The binder covers a largely helical face of the target, a DUF2218 domain-containing protein from Hyphomicrobiales. This surface is rich in arginine, lysine and histidine, with an exposed phenylalanine among them. Every structure and outcome here comes from computation, and no affinity has been measured.

Target sequence: MAIQSRTLIQTDHASKYLQQLAKHWSHKLADLTFDETTAHIPFRQGVILDMFANKDALEVQFITTDEDDALKMEGVFDRHLERFAFRETLHIDWHRKTLA

Starting binder, 92 residues: MSELDKEFLKIIEEGLKLAKNEEAKRILRKVFKLFKSIEDEDLKGYIGAAIDLAVEDFEEEPSEEMELYLFKLAKSLAKEIEKLLKERKKKQ

This is the structural model for those sequences.
Amino acid sequence: MAIQSRTLIQTDHASKYLQQLAKHWSHKLADLTFDETTAHIPFRQGVILDMFANKDALEVQFITTDEDDALKMEGVFDRHLERFAFRETLHIDWHRKTLA
Amino acid sequence: MSELDKEFLKIIEEGLKLAKNEEAKRILRKVFKLFKSIEDEDLKGYIGAAIDLAVEDFEEEPSEEMELYLFKLAKSLAKEIEKLLKERKKKQ
């Protein structure tokens, strides 16, 4: 049973943050791929982050294995993004859904 | 020493307290020395954030795996800083 977590973060710097996050995690994760607008980040079995950057927003999705893991990974993402976004305050609202 | 340097030193000292690998300790000290030579405050902010996050992860889970992660990150950042400083000297 998988959990989907989604957020849409309003920012003019979505591509910058996407690339910073992906580059940071690339030091640990071997199967990570990204370019200026997309990132696919498999943290571990059943735990996958996807990001999509457009002009005005960063779209973020986690797939996780249960609700506790979803909460943990949402927190991991929030902490990392907020640290790299040191010049602005970002509003991050997660919406969770159980996938069949 | 700048305020950014003082904050980064605190982060490095936290990592040094936890690290058990001598190479990891050496690279952490090297990153700090290089950090002080950076003039671009945006770059300093990025590097500080990246190392702070890795140290926080290591503090939360003090393991060989997390130490290796911190070491790899610090080594990569030190290499990038050295390249930038070398290029600045050539343009002078």

Binder helix 3 lays Tyr46, Ala49, Ala50 and Leu53 against target Phe84, while its acidic residues pair with target Arg79, Arg83 and Arg87. Helix 4 meets the target between Lys23 and Lys28. Each round edits the parent, meaning the best design so far, and is compared with it.

## Round 1: Leu73Phe

The modeled complex suggests that Leu73Phe loosens binding. Binder Leu73, in helix 4, rests against target His27. The variant cannot be placed reliably, so crowding by the larger ring is only a guess.

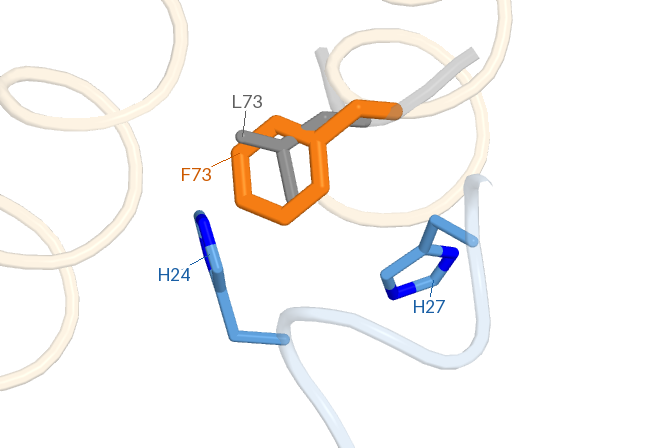
Leu73Phe near target His24 and His27, with the old side chain gray, the new one orange and target residues blue. Each close-up shows one of several predicted models, with close polar atoms joined by dashes; the text goes by what most predictions agree on, which may be fewer bonds.

## Round 2: Leu53Ile

With Leu53Ile, predicted binding worsens. Binder Leu53 nestles among target Arg79, His80, Arg83 and Phe84. Isoleucine is just as hydrophobic but branches closer to the backbone, so shape may matter here, though the variant's pose is too uncertain to tell.

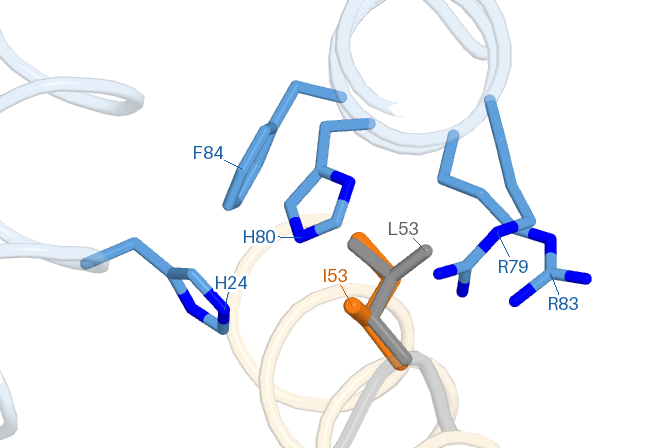
Leu53Ile with target His24, Arg79, His80, Arg83 and Phe84.

## Round 3: Asp42Val

If Asp42Val were made, binding is predicted to be badly compromised. Binder Asp42, in helix 3, forms a salt bridge with Arg87 in a target loop. No dependable pose emerges, but valine has no charge to offer that arginine.

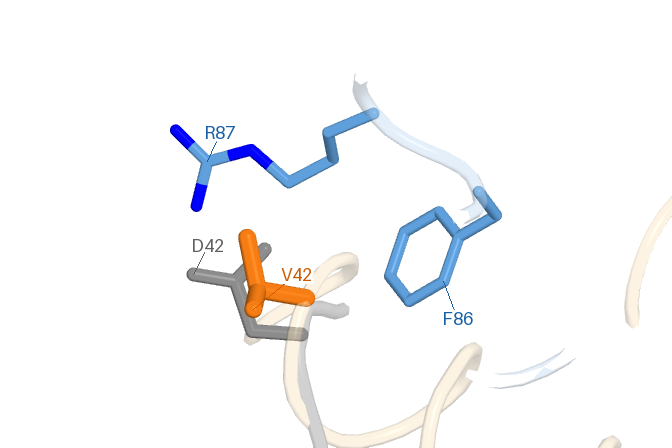
Asp42Val beside target Phe86 and Arg87.

## Round 4: Asp42Thr/Glu80Thr

Modeling suggests that Asp42Thr/Glu80Thr weakens binding. These edits remove the acids that pair with target Arg87 and Lys23, respectively. The pose is uncertain, and either lost charge could be responsible.

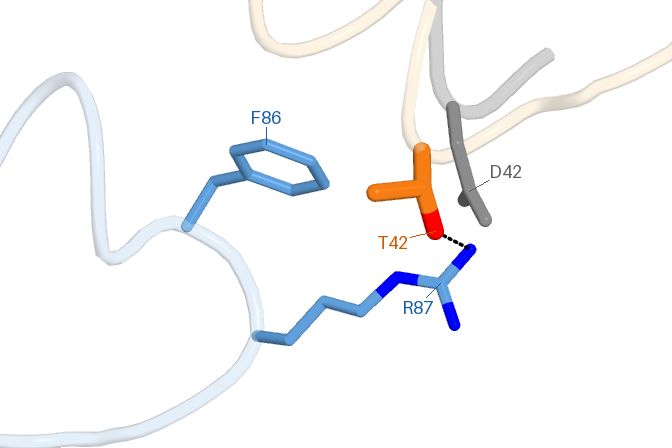
Asp42Thr beside target Phe86 and Arg87.

## Round 5: Ser76His

For Ser76His, predicted binding declines. Binder Ser76, in helix 4, only grazes target His27. There may be little room for a ring, but without a trustworthy pose the cause stays open.

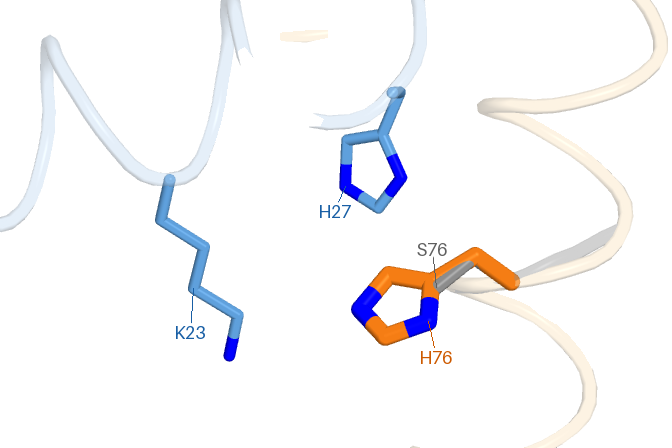
Ser76His near target Lys23 and His27, with the variant laid onto the earlier design's pose.

## Round 6: Glu56Lys/Tyr69Gln

Making Glu56Lys/Tyr69Gln would be expected to leave binding about the same. Binder Glu56 pairs with target Arg79 and Arg83, while Tyr69 hydrogen-bonds to target His24 and leans on His27 and Lys28. Neither replacement holds a lasting contact, and binder Ala50 leaves target Phe84.

However, binder Glu41 finds target Arg87, and Tyr46 reaches target Lys23 and His24. This rearrangement may offset the losses. The starting design remains the parent.

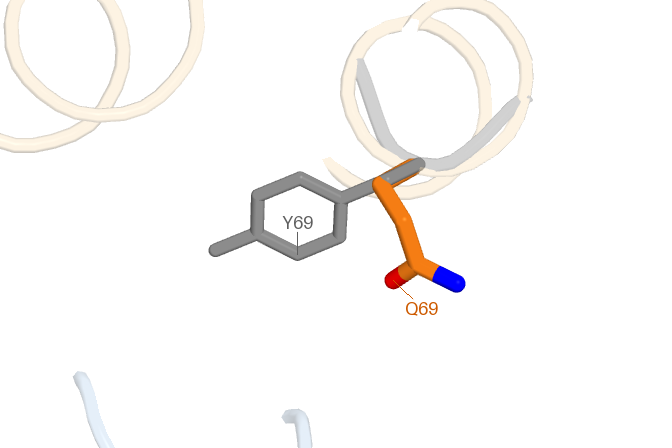
Tyr69Gln, with the old binder laid onto the new pose and no target residue close enough to draw.

## Round 7: Asp42Glu

The model suggests that Asp42Glu leaves binding essentially unchanged. The longer acid keeps target Arg87 and also reaches Lys16, while binder Leu53 picks up target His24. Charge seems to matter more than length at position 42. The edit is not kept.

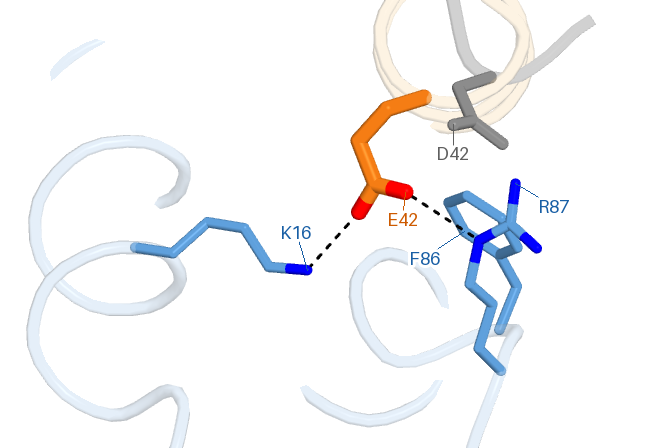
Asp42Glu with target Lys16, Phe86 and Arg87.

## Round 8: Glu41Asp/Ala50Ser

With Glu41Asp/Ala50Ser, predicted binding improves greatly. Binder Ser50 keeps alanine's contact with target Phe84 and adds a hydrogen bond to His24, which binder Leu53 now touches too. Asp41 merely brushes target Arg87, where Glu41 had no stable partner.

A small hydroxyl suits a spot between a phenyl ring and a histidine, but the edits arrive together and share the credit. This becomes the parent.

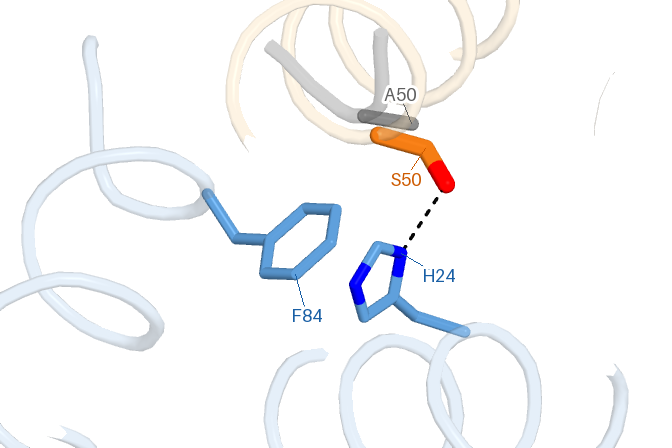
Ala50Ser with target His24 and Phe84.

## Round 9: Asp42Thr/Glu56Tyr

If Asp42Thr/Glu56Tyr were made, predicted binding would suffer. Binder Thr42 lets go of target Arg87, and Tyr56 lies against Arg79 in place of glutamate's salt bridges to Arg79 and Arg83. Binder Asp52 settles closer against target Arg83, but such packing apparently cannot replace the charge pairing.

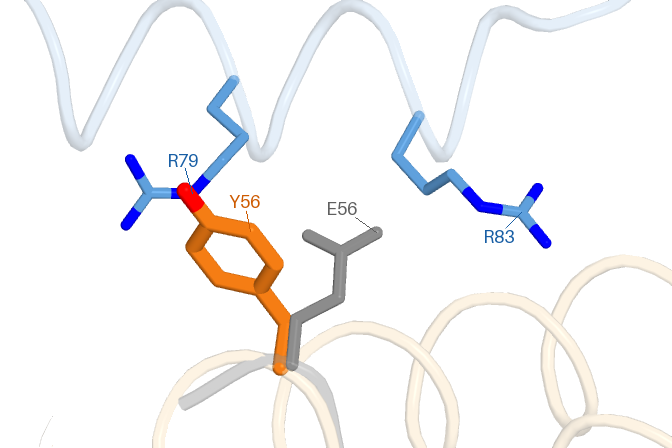
Glu56Tyr with target Arg79 and Arg83.

## Round 10: Glu3Lys/Ser50Ala

The modeled complex suggests that Glu3Lys/Ser50Ala loosens binding. Binder position 3, in helix 1, has no persistent target contact either way. Ala50 still meets target Phe84 but cannot hydrogen-bond to His24. That points to the serine being useful, although added positive charge near a basic target could also cost something.

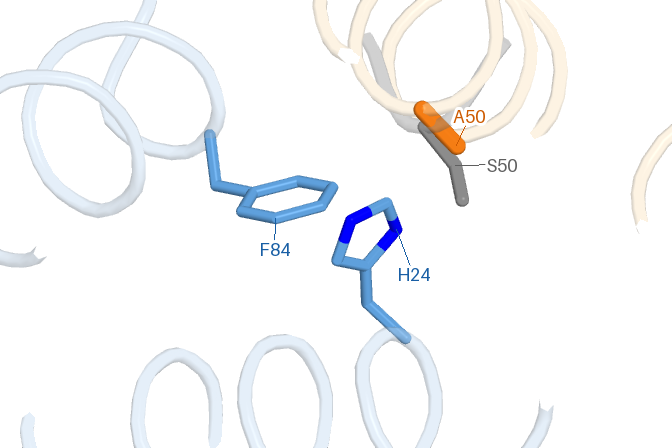
Ser50Ala with target His24 and Phe84.

## Round 11: Leu73Val

For Leu73Val, predicted binding improves by a wide margin. Valine retains the contact with target His27, and binder Asp52 now lies against target Arg83. Meanwhile binder Ser50 loses target His24 and Phe84, and Glu56 loses Arg83.

The contacts alone do not explain the gain. A smaller hydrophobic residue may let helix 4 seat better, which would fit the phenylalanine result. Val73 joins the parent.

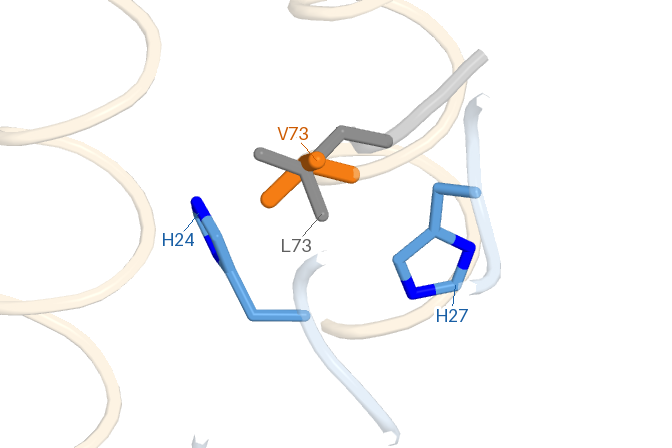
Leu73Val near target His24 and His27.

## Round 12: Tyr69Leu

Making Tyr69Leu would be expected to weaken binding severely. In this parent, binder Tyr69 spans target His24, His27 and Lys28 and makes hydrogen bonds to His24, including its backbone. Leucine keeps only Lys28. Binder Leu53 also loses target Arg79, though Glu56 regains Arg83.

In this arrangement, leucine seems unable to cover the histidines as a flat ring does.

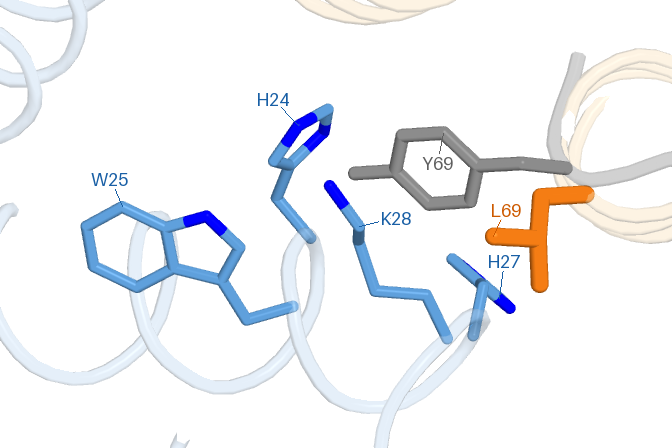
Tyr69Leu with target His24, Trp25, His27 and Lys28.

## Round 13: Asp42Ala/Tyr69Met

Modeling suggests that Asp42Ala/Tyr69Met loosens binding considerably. Binder Ala42 trades the salt bridge for glancing contact with target Phe86 and Arg87. Met69, like leucine, holds only target Lys28, and binder Asp52 eases away from target Arg83. Both edits echo earlier losses, so neither can be singled out.

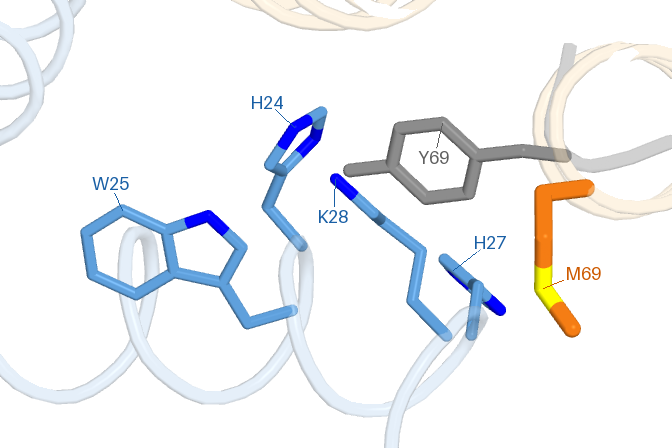
Tyr69Met with target His24, Trp25, His27 and Lys28.

## Round 14: Asp52Ala/Asp57Glu

With Asp52Ala/Asp57Glu, predicted binding worsens. Binder Ala52 still touches target Arg83 but gives up the salt bridge. Glu57 leaves target Arg79 for a salt bridge with Lys28 and a hydrogen bond to His80.

Binder Glu56 switches from target Arg79 to Arg83, and binder Glu60 takes up Arg79. Both arginines still have partners, so the contacts offer no clear explanation.

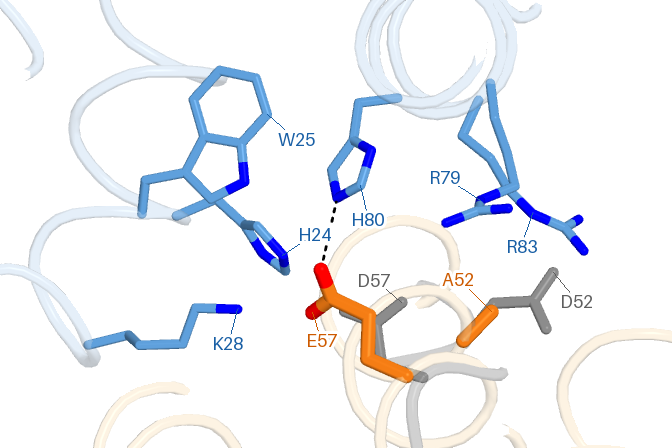
Asp52Ala/Asp57Glu with target Lys28, Arg79, His80 and Arg83.

## Round 15: Ala49Trp/Val73Gln

If Ala49Trp/Val73Gln were made, predicted binding would fall sharply. Binder Ala49 fits against target Arg83 and Phe84, where tryptophan may be too bulky, and Gln73 replaces the hydrophobic partner of target His27 with a longer, polar one. The variant docks too uncertainly to separate these possibilities.

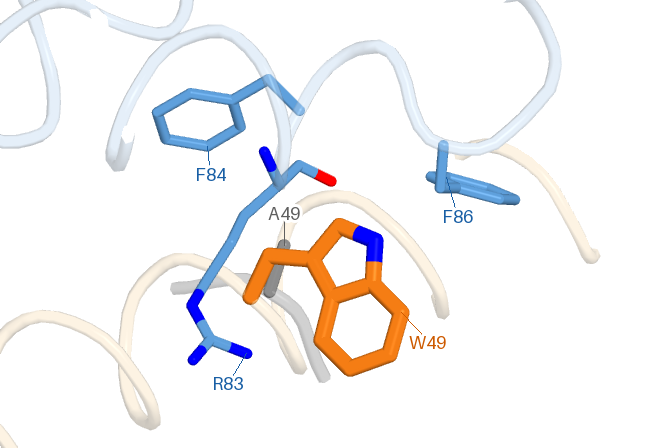
Ala49Trp with target Arg83, Phe84 and Phe86.

## Round 16: Gly45Val/Glu80Trp

The model suggests that Gly45Val/Glu80Trp greatly weakens binding. Binder Gly45, in helix 3, skims target Phe86, and Glu80 pairs with target Lys23. Added bulk or the lost charge could be responsible, but there is no reliable pose to check.

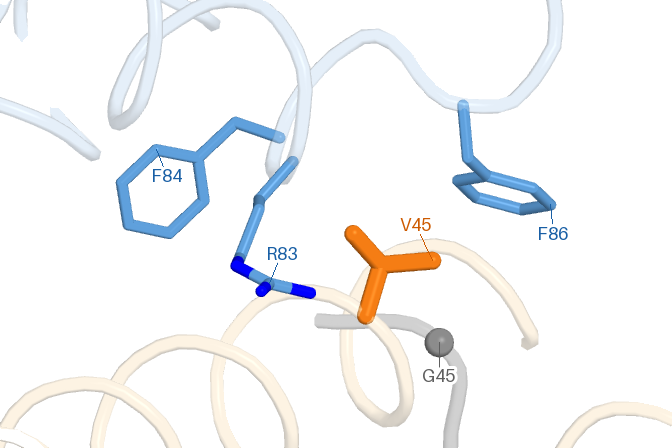
Gly45Val with target Arg83, Phe84 and Phe86.

## Round 17: Lys72Asn/Val73Ser

For Lys72Asn/Val73Ser, predicted binding is much worse. Binder Asn72 grazes target His27 as lysine did, and Ser73 still contacts it. Binder Tyr69, however, loses its packing and backbone hydrogen bond with target His24, while Ser50 recovers His24 and Phe84.

Serine may be too small or polar to seat helix 4 as valine does, though Asn72 could contribute.

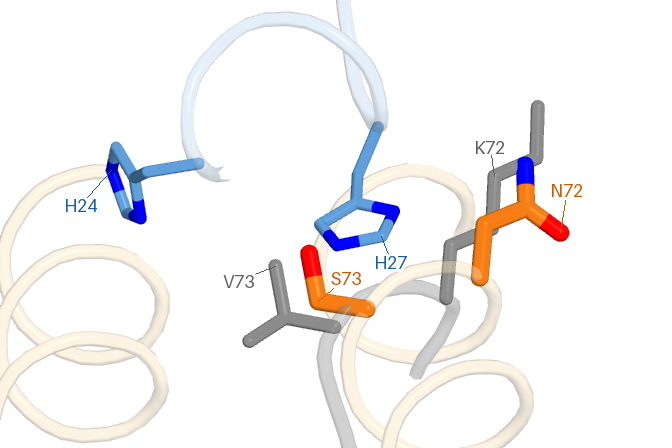
Lys72Asn/Val73Ser near target His24 and His27.

## Round 18: Arg26Lys/Tyr69Phe

Making Arg26Lys/Tyr69Phe would be expected to improve binding. Binder position 26, in helix 2, has no regular target contact before or after. Phe69 forgoes the hydrogen bonds but still covers target His24, His27 and Lys28. Binder Glu56 regains target Arg83, while Asp52 lies less closely against it.

The hydroxyl thus looks dispensable when the ring stays, although the gain cannot be assigned to Phe69 alone. Both edits are kept.

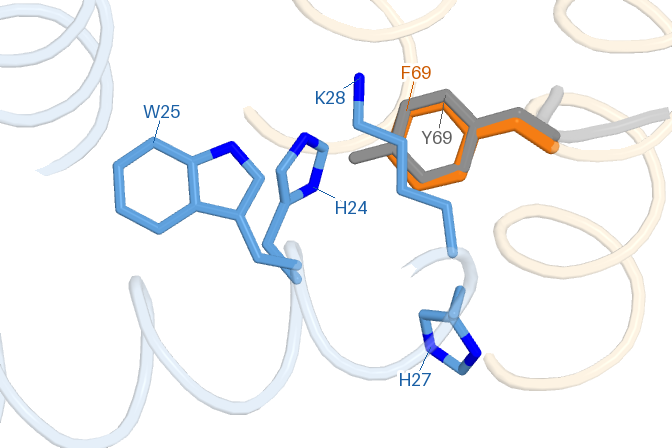
Tyr69Phe with target His24, Trp25, His27 and Lys28.

## The final design

The best design overall is Arg26Lys/Glu41Asp/Ala50Ser/Tyr69Phe/Leu73Val. It is predicted to bind far better than the start, and its interface is modeled with confidence.

Final sequence: MSELDKEFLKIIEEGLKLAKNEEAKKILRKVFKLFKSIEDDDLKGYIGASIDLAVEDFEEEPSEEMELFLFKVAKSLAKEIEKLLKERKKKQ

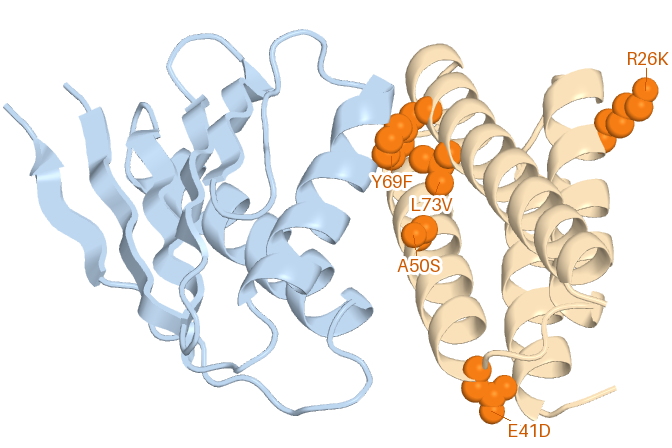
The final complex, with the target pale blue, the binder pale orange and side chains that differ from the start as orange spheres.

## What this target wants

The predictions favor a nonpolar center ringed by acids. Binder Tyr46, Ala49 and Leu53 cover target Phe84 and its neighbors. Around them, Asp42 pairs with target Arg87 (glutamate serves about as well), Asp52, Glu56 and Asp57 meet target Arg83, Arg79 and Lys28, and Glu80 meets target Lys23. Serine is favored at binder position 50, though its hydrogen bond is absent from the final model.

Over the target's His24, His27 and Lys28, the models prefer an aromatic ring at binder position 69, with compact, hydrophobic valine at 73. Glutamine at 69 holds level only in a paired edit with a rearranged interface.

The predictions argue against neutralizing position 42, placing leucine at 69 or isoleucine at 53, and adding rings at 73 or 76. With less certainty, since the evidence comes from paired edits, they also disfavor bulk at 45 and 49, polar residues at 73, and removing the acids at 52 and 80.